Target, Mg-protoporphyrin IX chelatase: MSDAITLDQSRPIFPFTAIVGQEEMKLSLILNVIDPKIGGVMIMGDRGTGKSTTVRALVDLLPEIEVVLNDPFNSDPQDPELMSEEVREKLKRNEKIEVTNRKILMVDLPLGATEDRVCGTIDIEKALTEGVKAFEPGLLAKANRGILYVDEVNLLDDHLVDVLLDSAASGWNTVEREGISISHPARFILVGSGNPEEGELRPQLLDRFGMHAQIGTVKDPNLRVKIVEQRASFDEAPLEFRKNYNDSQKELTDKLTEARHNLKKVEIDYDFRIKISQICSELNVDGLRGDIVTNRASKAIAAFENRNEVTPQDIFRVIPLCLRHRLRKDPLESIDSGDKVRDTFKKVFGYQ

Starting minibinder: MGGIADYLKEEFGTKEDLEKFIEEQYEEAVKNFPKYQYEAIMKSLERLKGYEDLYDENGILDFSNPSRYRAQFYEIIDLKDFLEENR

Predicted starting complex, target first:
């Protein structure tokens, strides 16, 4: 029984460009692909709204990456900051490194995962004699250069959420046992998901996600019919359905690649930066993360649109996603947090 | 150790390193930043003054209990990123 050639793909992935609706989620994911420093996405939506399916569709869309063969850290053979220590040491010794191309991984964090499974473990006796070879990699190693998807993130132990957010922010996982410390790259896009029935993370944890997206109900009857027809067509002939989207998938992939390349060229006017800070101040957003993420997301959407300068419309499109989860909730207010952000934007930028 | 822990040890490894950083940024904020950015910087610097307990009895940055200092470390990083991106 040989399944190496077929890759155990019993079912093809639904194309990202075929997904109807979910505009906040799709935009948030795209922007995090363009600029991982945005710091991930918290996605709120009812069960069965296709959250994990959309993330898998994003992974399917993205180009293959070059990795070191048989390396559990998905090491980049060209970038020392994305290499495991073992790979870096082999290159110092001028040993040959075999490489291959493959899709990035979407790593699902199972509910009930232990810290050891997530972070990896150190065999103390082996570490004293063999160093880095004493490390048994966890899910964070597997997620390097990929996506870590955490369904029902609000049900995880807060300590584990802290560990995930630390690695997402730093790009590293460090495991320490009895004075022995091992570190490896863990550069992944963090996607957390929850539903409104189960509540939210504590504010301090929620604030550490770069963006917050909500999945709404598709209300347009024509789009609802399209969703049903697409699902039926995909279920009947999935490979043929995917062929219909090859051109749009290629176009989006190329757009993302170009945006990542050109991101550093994007400028944001000094006056706009001041107005972003004014909005954060008027909304009582604590700390500087709201300002930073809004700036980064604004540049990322401008890059996605193949522009070198941020416009007020770029900021308007992203700022609710960057700030809604950072607002202090007044029990006496009934206004939606996203709408409050939009209203403050309009006031500050003078669109009232 | 690589990554953000190594960066923090190198840049803010001693209590004196943090104090010097705070003082420099007070001078910079007074001199160079407009109202809403100045106010945000000053609030961040005031919070950083309360972070002395990140350091052990010898004034060395203490990573032994990450949950104690996690928010403080990321506020230092956010401040540096904000200053860099808003020059």
């Amino acid at each position: 029984m040989s399944d190496a050639i077929t890759l155990d793909q019993s079912r093809p992935i639904f194309p990202f460009t075929a997904i109807v609706g979910q505009e906040e989620m799709k935009l948030s994911l795209i922007l995090n692909v363009i600029d991982p420093k945005i710091g991930g996405v918290m996605i709120m939506g009812d069960r069965g709204t296709g959250k994990s399916t959309t993330v898998r569709a994003l992974v399917d869309l993205l180009p293959e990456i070059e990795v070191v063969l048989n390396d559990p850290f998905n090491s980049d053979p060209q970038d020392p900051e994305l290499m495991s220590e073992e790979v870096r040491e082999k290159l110092k010794r001028n040993e040959k490194i075999e490489v291959t191309n493959r899709k990035i991984l979407m790593v699902d964090l199972p509910l009930g995962a232990t810290e050891d499974r997530v972070c990896g473990t150190i065999d103390i006796e082996k570490a004293l004699t063999e160093g880095v070879k004493a490390f048994e990699p966890g899910l964070l190693a597997k997620a390097n250069r990929g996506i870590l998807y955490v369904d029902e993130v609000n049900l995880l132990d807060d300590h584990l959420v802290d560990v995930l957010l630390d690695s997402a922010a730093s790009g590293w996982n460090t495991v320490e046992r009895e004075g022995i410390s091992i570190s490896h790259p863990a550069r992944f896009i963090l996607v957390g998901s929850g539903n409104p029935e189960e509540g939210e993370l504590r504010p301090q944890l929620l604030d550490r996600f770069g963006m917050h997206a909500q999945i709404g109900t598709v209300k347009d009857p024509n789009l609802r019919v399209k969703i049903v027809e697409q699902r039926a067509s995909f279920d009947e002939a999935p490979l043929e359905f995917r062929k219909n989207y090859n051109d749009s998938q290629k176009e989006l992939t190329d757009k993302l690649t170009e945006a990542r390349h050109n991101l550093k060229k994007v400028e944001i006017d000094y006056d706009f930066r001041i107005k972003i800070s004014q909005i954060c101040s008027e909304l009582n957003v604590d700390g500087l993360r709201g300002d930073i993420v809004t700036n980064r997301a604004s540049k990322a959407i401008a890059a996605f649109e193949n522009r070198n300068e941020v416009t007020p419309q770029d900021i308007f499109r992203v700022i609710p996603l960057c700030l809604r989860h950072r607002l202090r909730k007044d029990p006496l207010e009934s206004i939606d947090s996203g709408d409050k952000v939009r209203d403050t934007f309009k006031k500050v930028f003078g669109y009232q | 150790m690589g990554g953000i822990a190594d960066y923090l040890k190198e840049e803010f490894g001693t209590k004196e390193d943090l104090e010097k950083f705070i003082e420099e940024q007070y001078e910079e904020a007074v001199k160079n930043f407009p109202k809403y950015q100045y106010e945000a910087i000053m609030k961040s610097l005031e919070r950083l003054k309360g972070y002395e307990d990140l350091y052990d009895e010898n004034g060395i940055l203490d990573f032994s209990n990450p949950s104690r200092y996690r928010a403080q470390f990321y506020e230092i990083i956010d401040l540096k990123d904000f200053l860099e991106e808003n020059r």

All structures and changes in binding described here are predictions, not measurements.

The first variant carries A5K, in helix 1 of the binder, where the alanine has no lasting contact with the target. For this binder, A5K is predicted to help binding greatly. The lysine forms a salt bridge with target E176, and the backbone of binder G3 gains a hydrogen bond to target T174. A long, positive side chain can reach a carboxylate that a methyl group cannot, which probably contributes here. A5K enters the parent sequence, the best design so far and the basis for further replacements.

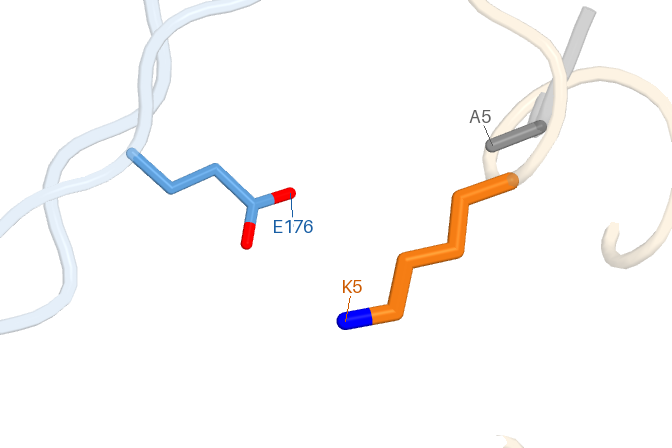
A5K beside target E176, with the old binder laid onto the new pose, the old side chain gray, the new one orange and the target residue blue. Dashes in these pictures mark polar contacts in a single prediction; the text follows the consensus of the predictions, so the two can differ.

Next comes R47Y+F82K+E85W. Binder R47, in helix 3, only grazes target G287. In helix 4, F82 rests against target L288, D291 and I292, while E85 forms a salt bridge with target R296. With this variant, binding is expected to decrease sharply relative to the parent sequence. Y47 makes no steady contact, K82 pairs with target D291, and W85 lies against target R296 and K299. Target R296 loses its salt bridges to both binder position 85 and binder D81. Placing a charge against hydrophobic target L288 and I292 may be costly, though the replacements cannot be judged separately.

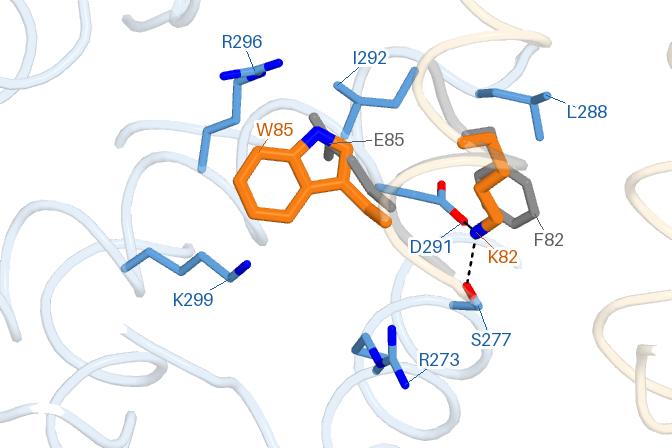
F82K and E85W among target R273, S277, L288, D291, I292, R296 and K299.

D78R changes a helix 4 aspartate that touches target I292 and forms a salt bridge with target R289. The prediction suggests much poorer binding to the target. The variant cannot be placed reliably, so its contacts are unknown. A bulky, positive side chain next to target R289 plausibly brings both repulsion and crowding.

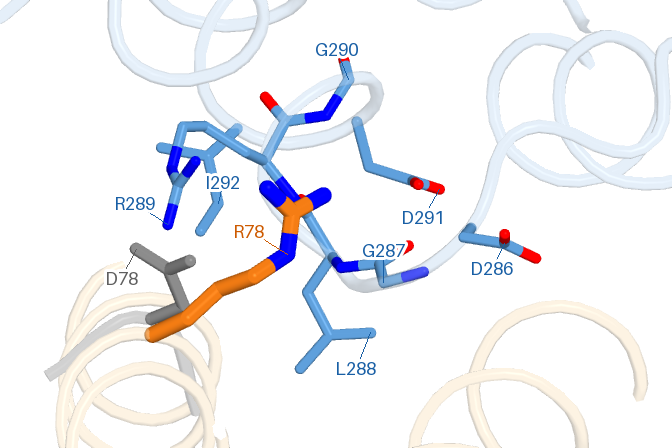
D78R laid onto the earlier design's pose, beside target residues D286 to I292.

E85I replaces the helix 4 glutamate that leans on target R296 and pairs with its charge. By the model's reckoning, this variant is a stronger binder than the parent sequence. I85 settles against target I292 and N295, and its backbone hydrogen-bonds to target R273. The fit of a compact hydrophobic side chain seems to be worth more here than the salt bridge, perhaps because exposed charges are already well served by water. E85I joins A5K in the parent sequence.

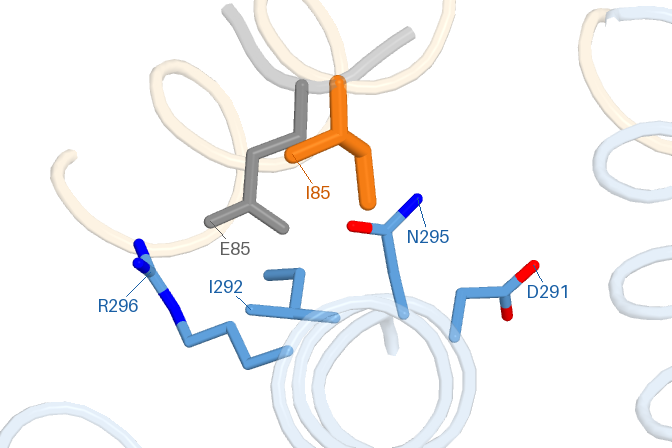
E85I with target D291, I292, N295 and R296.

In helix 3, Q37D alters a glutamine that sits against target I274. Here the replacement lowers predicted binding. D37 hydrogen-bonds to target S277, but neighbouring binder Y36 loses its packing against target S277 and S281. The shorter, charged side chain is probably a poorer partner for the isoleucine, and a new hydrogen bond need not repay disturbed packing nearby.

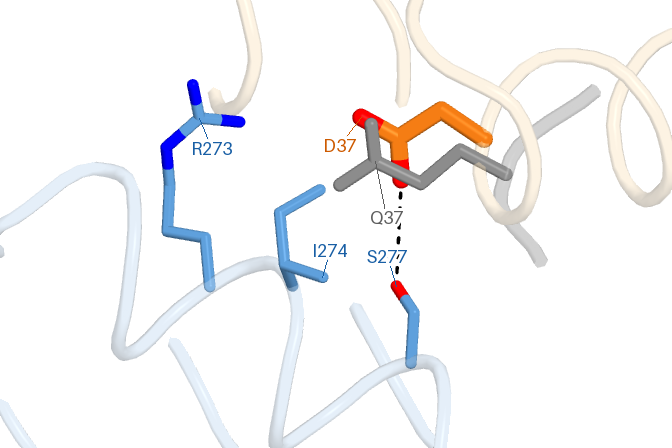
Q37D with target R273, I274 and S277.

D78S returns to the binder aspartate that pairs with target R289 and touches target I292. Relative to the parent sequence, it is likely neutral for binding, according to the model. S78 hydrogen-bonds to target R289 and contacts target L288, while binder D81 switches its salt bridge from target R296 to R289. A negative charge at position 78 thus appears dispensable when a small polar residue and a neighbouring acid can satisfy the arginine. The parent sequence keeps D78.

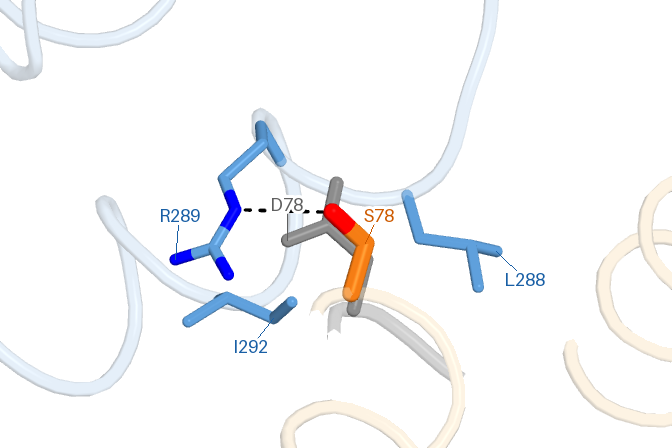
D78S with target L288, R289 and I292.

G2V+P34Y+Y74N spans two loops and helix 4. The backbone of binder G2 hydrogen-bonds to target W172, and P34 touches target I274. Binder Y74 hydrogen-bonds to target D166 and R208 and lies against target A169 and R208. For this binder, the combination is computed to be binding-neutral. All three new residues merely brush the target. The tyrosine's contacts may therefore be worth less than they appear, although the structure does not explain why losing them is tolerated. The variant is not carried forward.

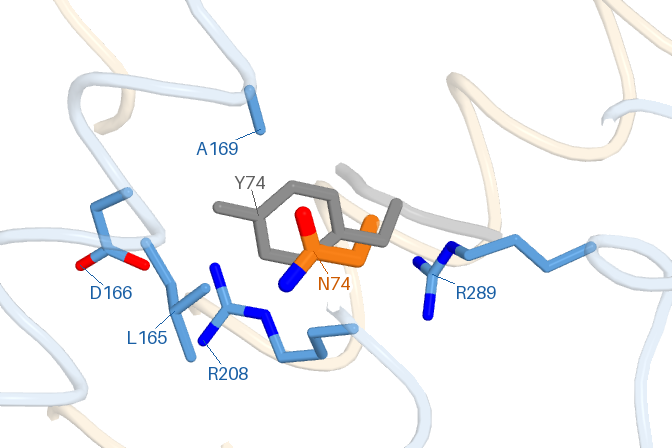
Y74N with target L165, D166, A169, R208 and R289.

R47N shortens the helix 3 arginine that just reaches target G287. Binding of this variant is expected to stay level with the parent sequence. N47 has no persistent target contact, suggesting that the arginine's glancing touch adds little. R47 stays.

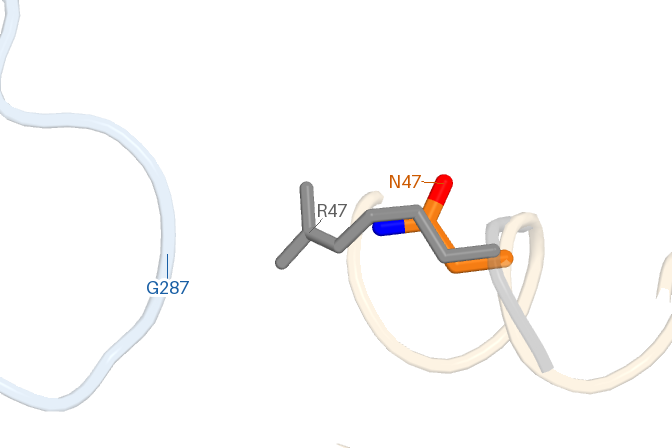
R47N near target G287.

D17N removes a charge from binder helix 2, at a position with no regular partner on the target. The calculation suggests unchanged binding. The asparagine also stays clear of the target, which probably explains the result, even though the backbone of binder G3 regains a hydrogen bond to target T174 that was lost with E85I. The parent sequence remains the same.

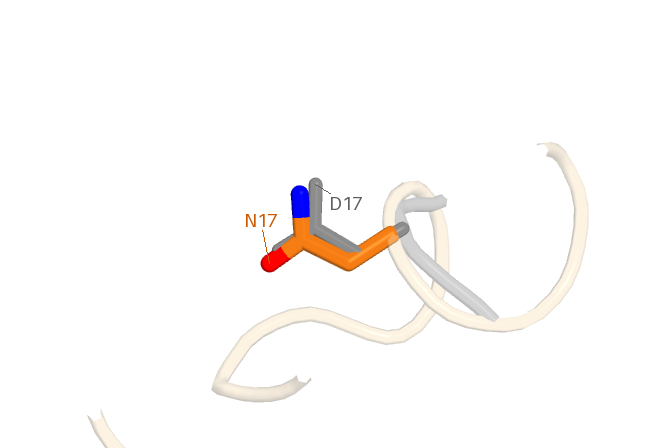
D17N, with no target residue close enough to be drawn.

In D6I+Y36F+A40K, binder D6 of helix 1 and A40 of helix 3 start out skimming target S183 and L288, respectively. Y36, also in helix 3, lies along target S277, Q278 and S281. The model rates this variant a weaker binder than the parent sequence. I6 gains contact with target T174, and K40 touches target S277 and L288 while forming a salt bridge with target D291. F36, however, no longer reaches target S281. The missing hydroxyl or a charge beside the target's leucine could outweigh the added contacts, but neither is tested alone.

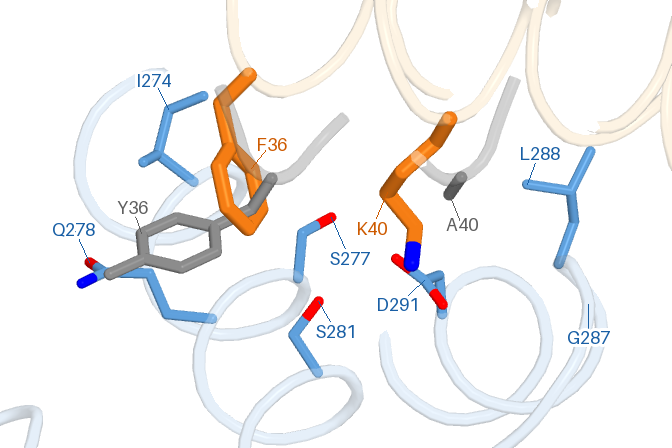
Y36F and A40K with target I274, S277, Q278, S281, L288 and D291.

G2L+Y36Q+S44Y changes that same tyrosine, along with binder G2, whose backbone bonds to target W172, and S44 of helix 3, which touches target L288. Relative to the parent sequence, the set is predicted to be highly detrimental to binding. L2 only grazes target W172, and Y44 lies against target G287 and L288. Q36 contacts target I274 in place of S277, Q278 and S281. Losing the aromatic ring along this target helix is a plausible cause, though the added bulk at the other positions may share the blame.

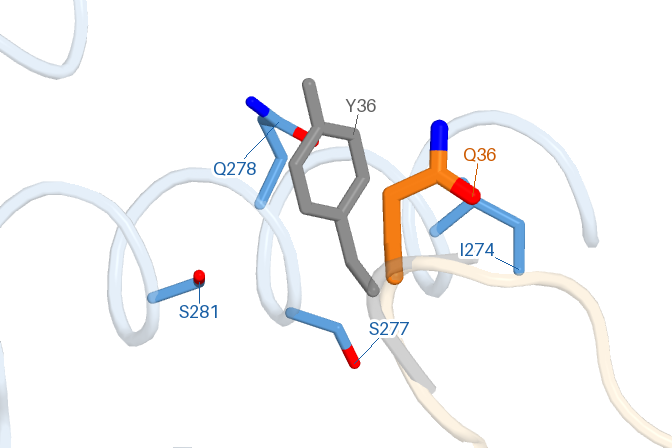
Y36Q with target I274, S277, Q278 and S281.

K5A+Q25K+D81E involves the binder lysine paired with target E176, a helix 2 glutamine without steady target contact, and a helix 4 aspartate that touches target I292 and pairs with target R296. Here the replacements keep modelled binding steady. E81 preserves the aspartate's contacts, K25 stays off the target, and A5 gives up the salt bridge. Given the large effect of A5K earlier, the contacts do not explain this result. The other replacements may compensate, or the lysine may matter less in this background. The parent sequence retains K5, Q25 and D81.

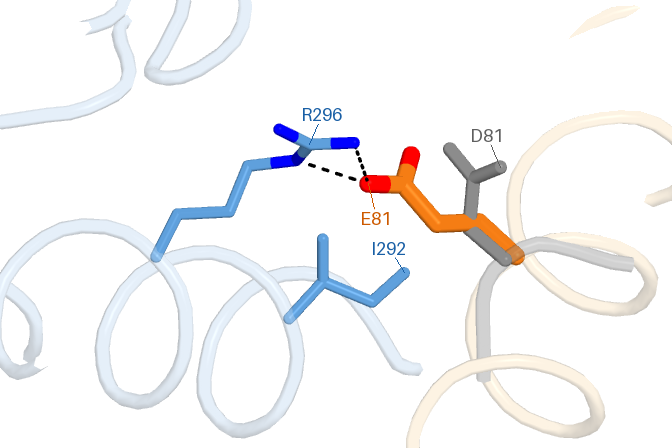
D81E with target I292 and R296.

F82D replaces the helix 4 ring that covers target L288, D291 and I292. For this binder, F82D is predicted to hinder binding severely. No dependable bound arrangement emerges. An aspartate would remove hydrophobic packing and put a negative charge near target D291, either of which could account for the loss. Together with the earlier variant containing F82K, this suggests that the site prefers a nonpolar group to either charge.

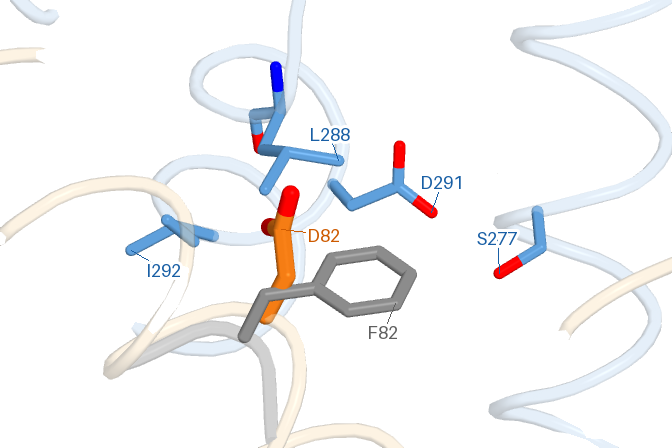
F82D laid onto the earlier design's pose, with target S277, L288, D291 and I292.

In I4V+E52L+Y74R, binder I4 of helix 1 starts against target D166, and E52 of helix 3 has no stable target contact. Y74 is the helix 4 tyrosine that touches target A169 and hydrogen-bonds to target D166 and R208. With these replacements, binding is expected to increase relative to the parent sequence. V4 lightly touches target S170, and L52 stays off the interface. R74 forms a salt bridge with target D166 and lies against target R208 despite their like charges, as flat arginine groups sometimes do. The salt bridge is an appealing explanation, but no variant isolates it. All three replacements enter the parent sequence.

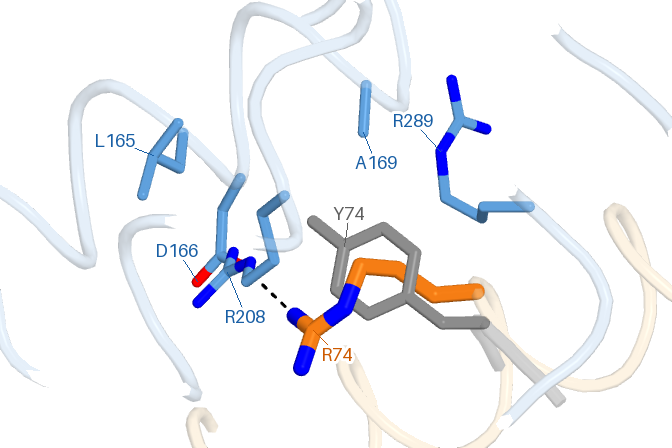
Y74R with target L165, D166, A169, R208 and R289.

M1S+G2Y+R47Y alters residues that now make only faint contacts. In the binder's N-terminal loop, M1 is near target E85 and R88, and G2 near target W172 and S183. In helix 3, R47 is near target G287 and L288. Modelling suggests far poorer binding to the target. S1 meets target T174, while Y2 rests on target D166 and makes a backbone hydrogen bond to target S170. Y47 has no steady partner. The binder shifts as a whole, so that Y36 leaves target Q278, and S44 and D78 leave target L288. Accommodating a large ring in place of glycine may pull the helices out of position, although its effect is not separated from the others.

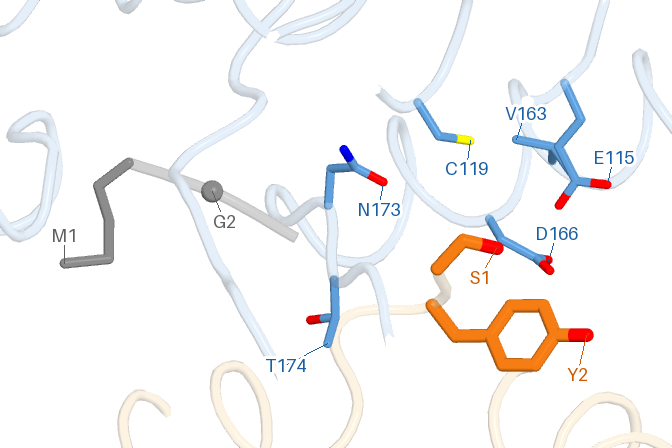
M1S and G2Y, with the old binder laid onto the new pose, near target E115, C119, V163, D166, N173 and T174.

The best design overall carries I4V+A5K+E52L+Y74R+E85I and is predicted to bind far better than the starting minibinder.

Final sequence: MGGVKDYLKEEFGTKEDLEKFIEEQYEEAVKNFPKYQYEAIMKSLERLKGYLDLYDENGILDFSNPSRYRAQFREIIDLKDFLEINR

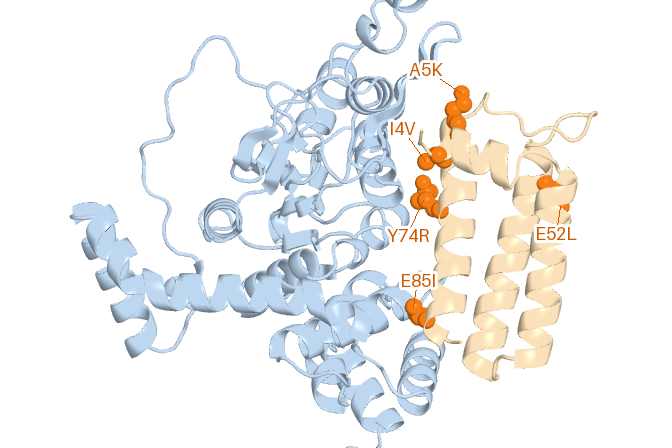
The whole final complex, with the target pale blue, the binder pale orange and the side chains that differ from the start as orange spheres.

The predictions favor a binder whose helix 4 covers target L288 and I292 with hydrophobic side chains: leucine at 79, phenylalanine at 82 and isoleucine at 85. Beside this patch, acids at binder positions 78 and 81 meet target R289 and R296, with serine tolerated at 78 and glutamate apparently so at 81. Helix 3 does best with Y36 and Q37 along the target helix bearing S277. The target's acidic residues are matched by positive partners, with binder K5 facing E176 and binder R70 and R74 facing D166, though the lysine's value may depend on context and R74 is assessed only in combination. Binder positions 17 and 47 accept asparagine with little effect.

The predictions argue against arginine at binder position 78, aspartate at 37 and a charge at 82. Less certainly, because the evidence comes from combined replacements, they also disfavor giving up the tyrosine at 36 or placing a large side chain at 2.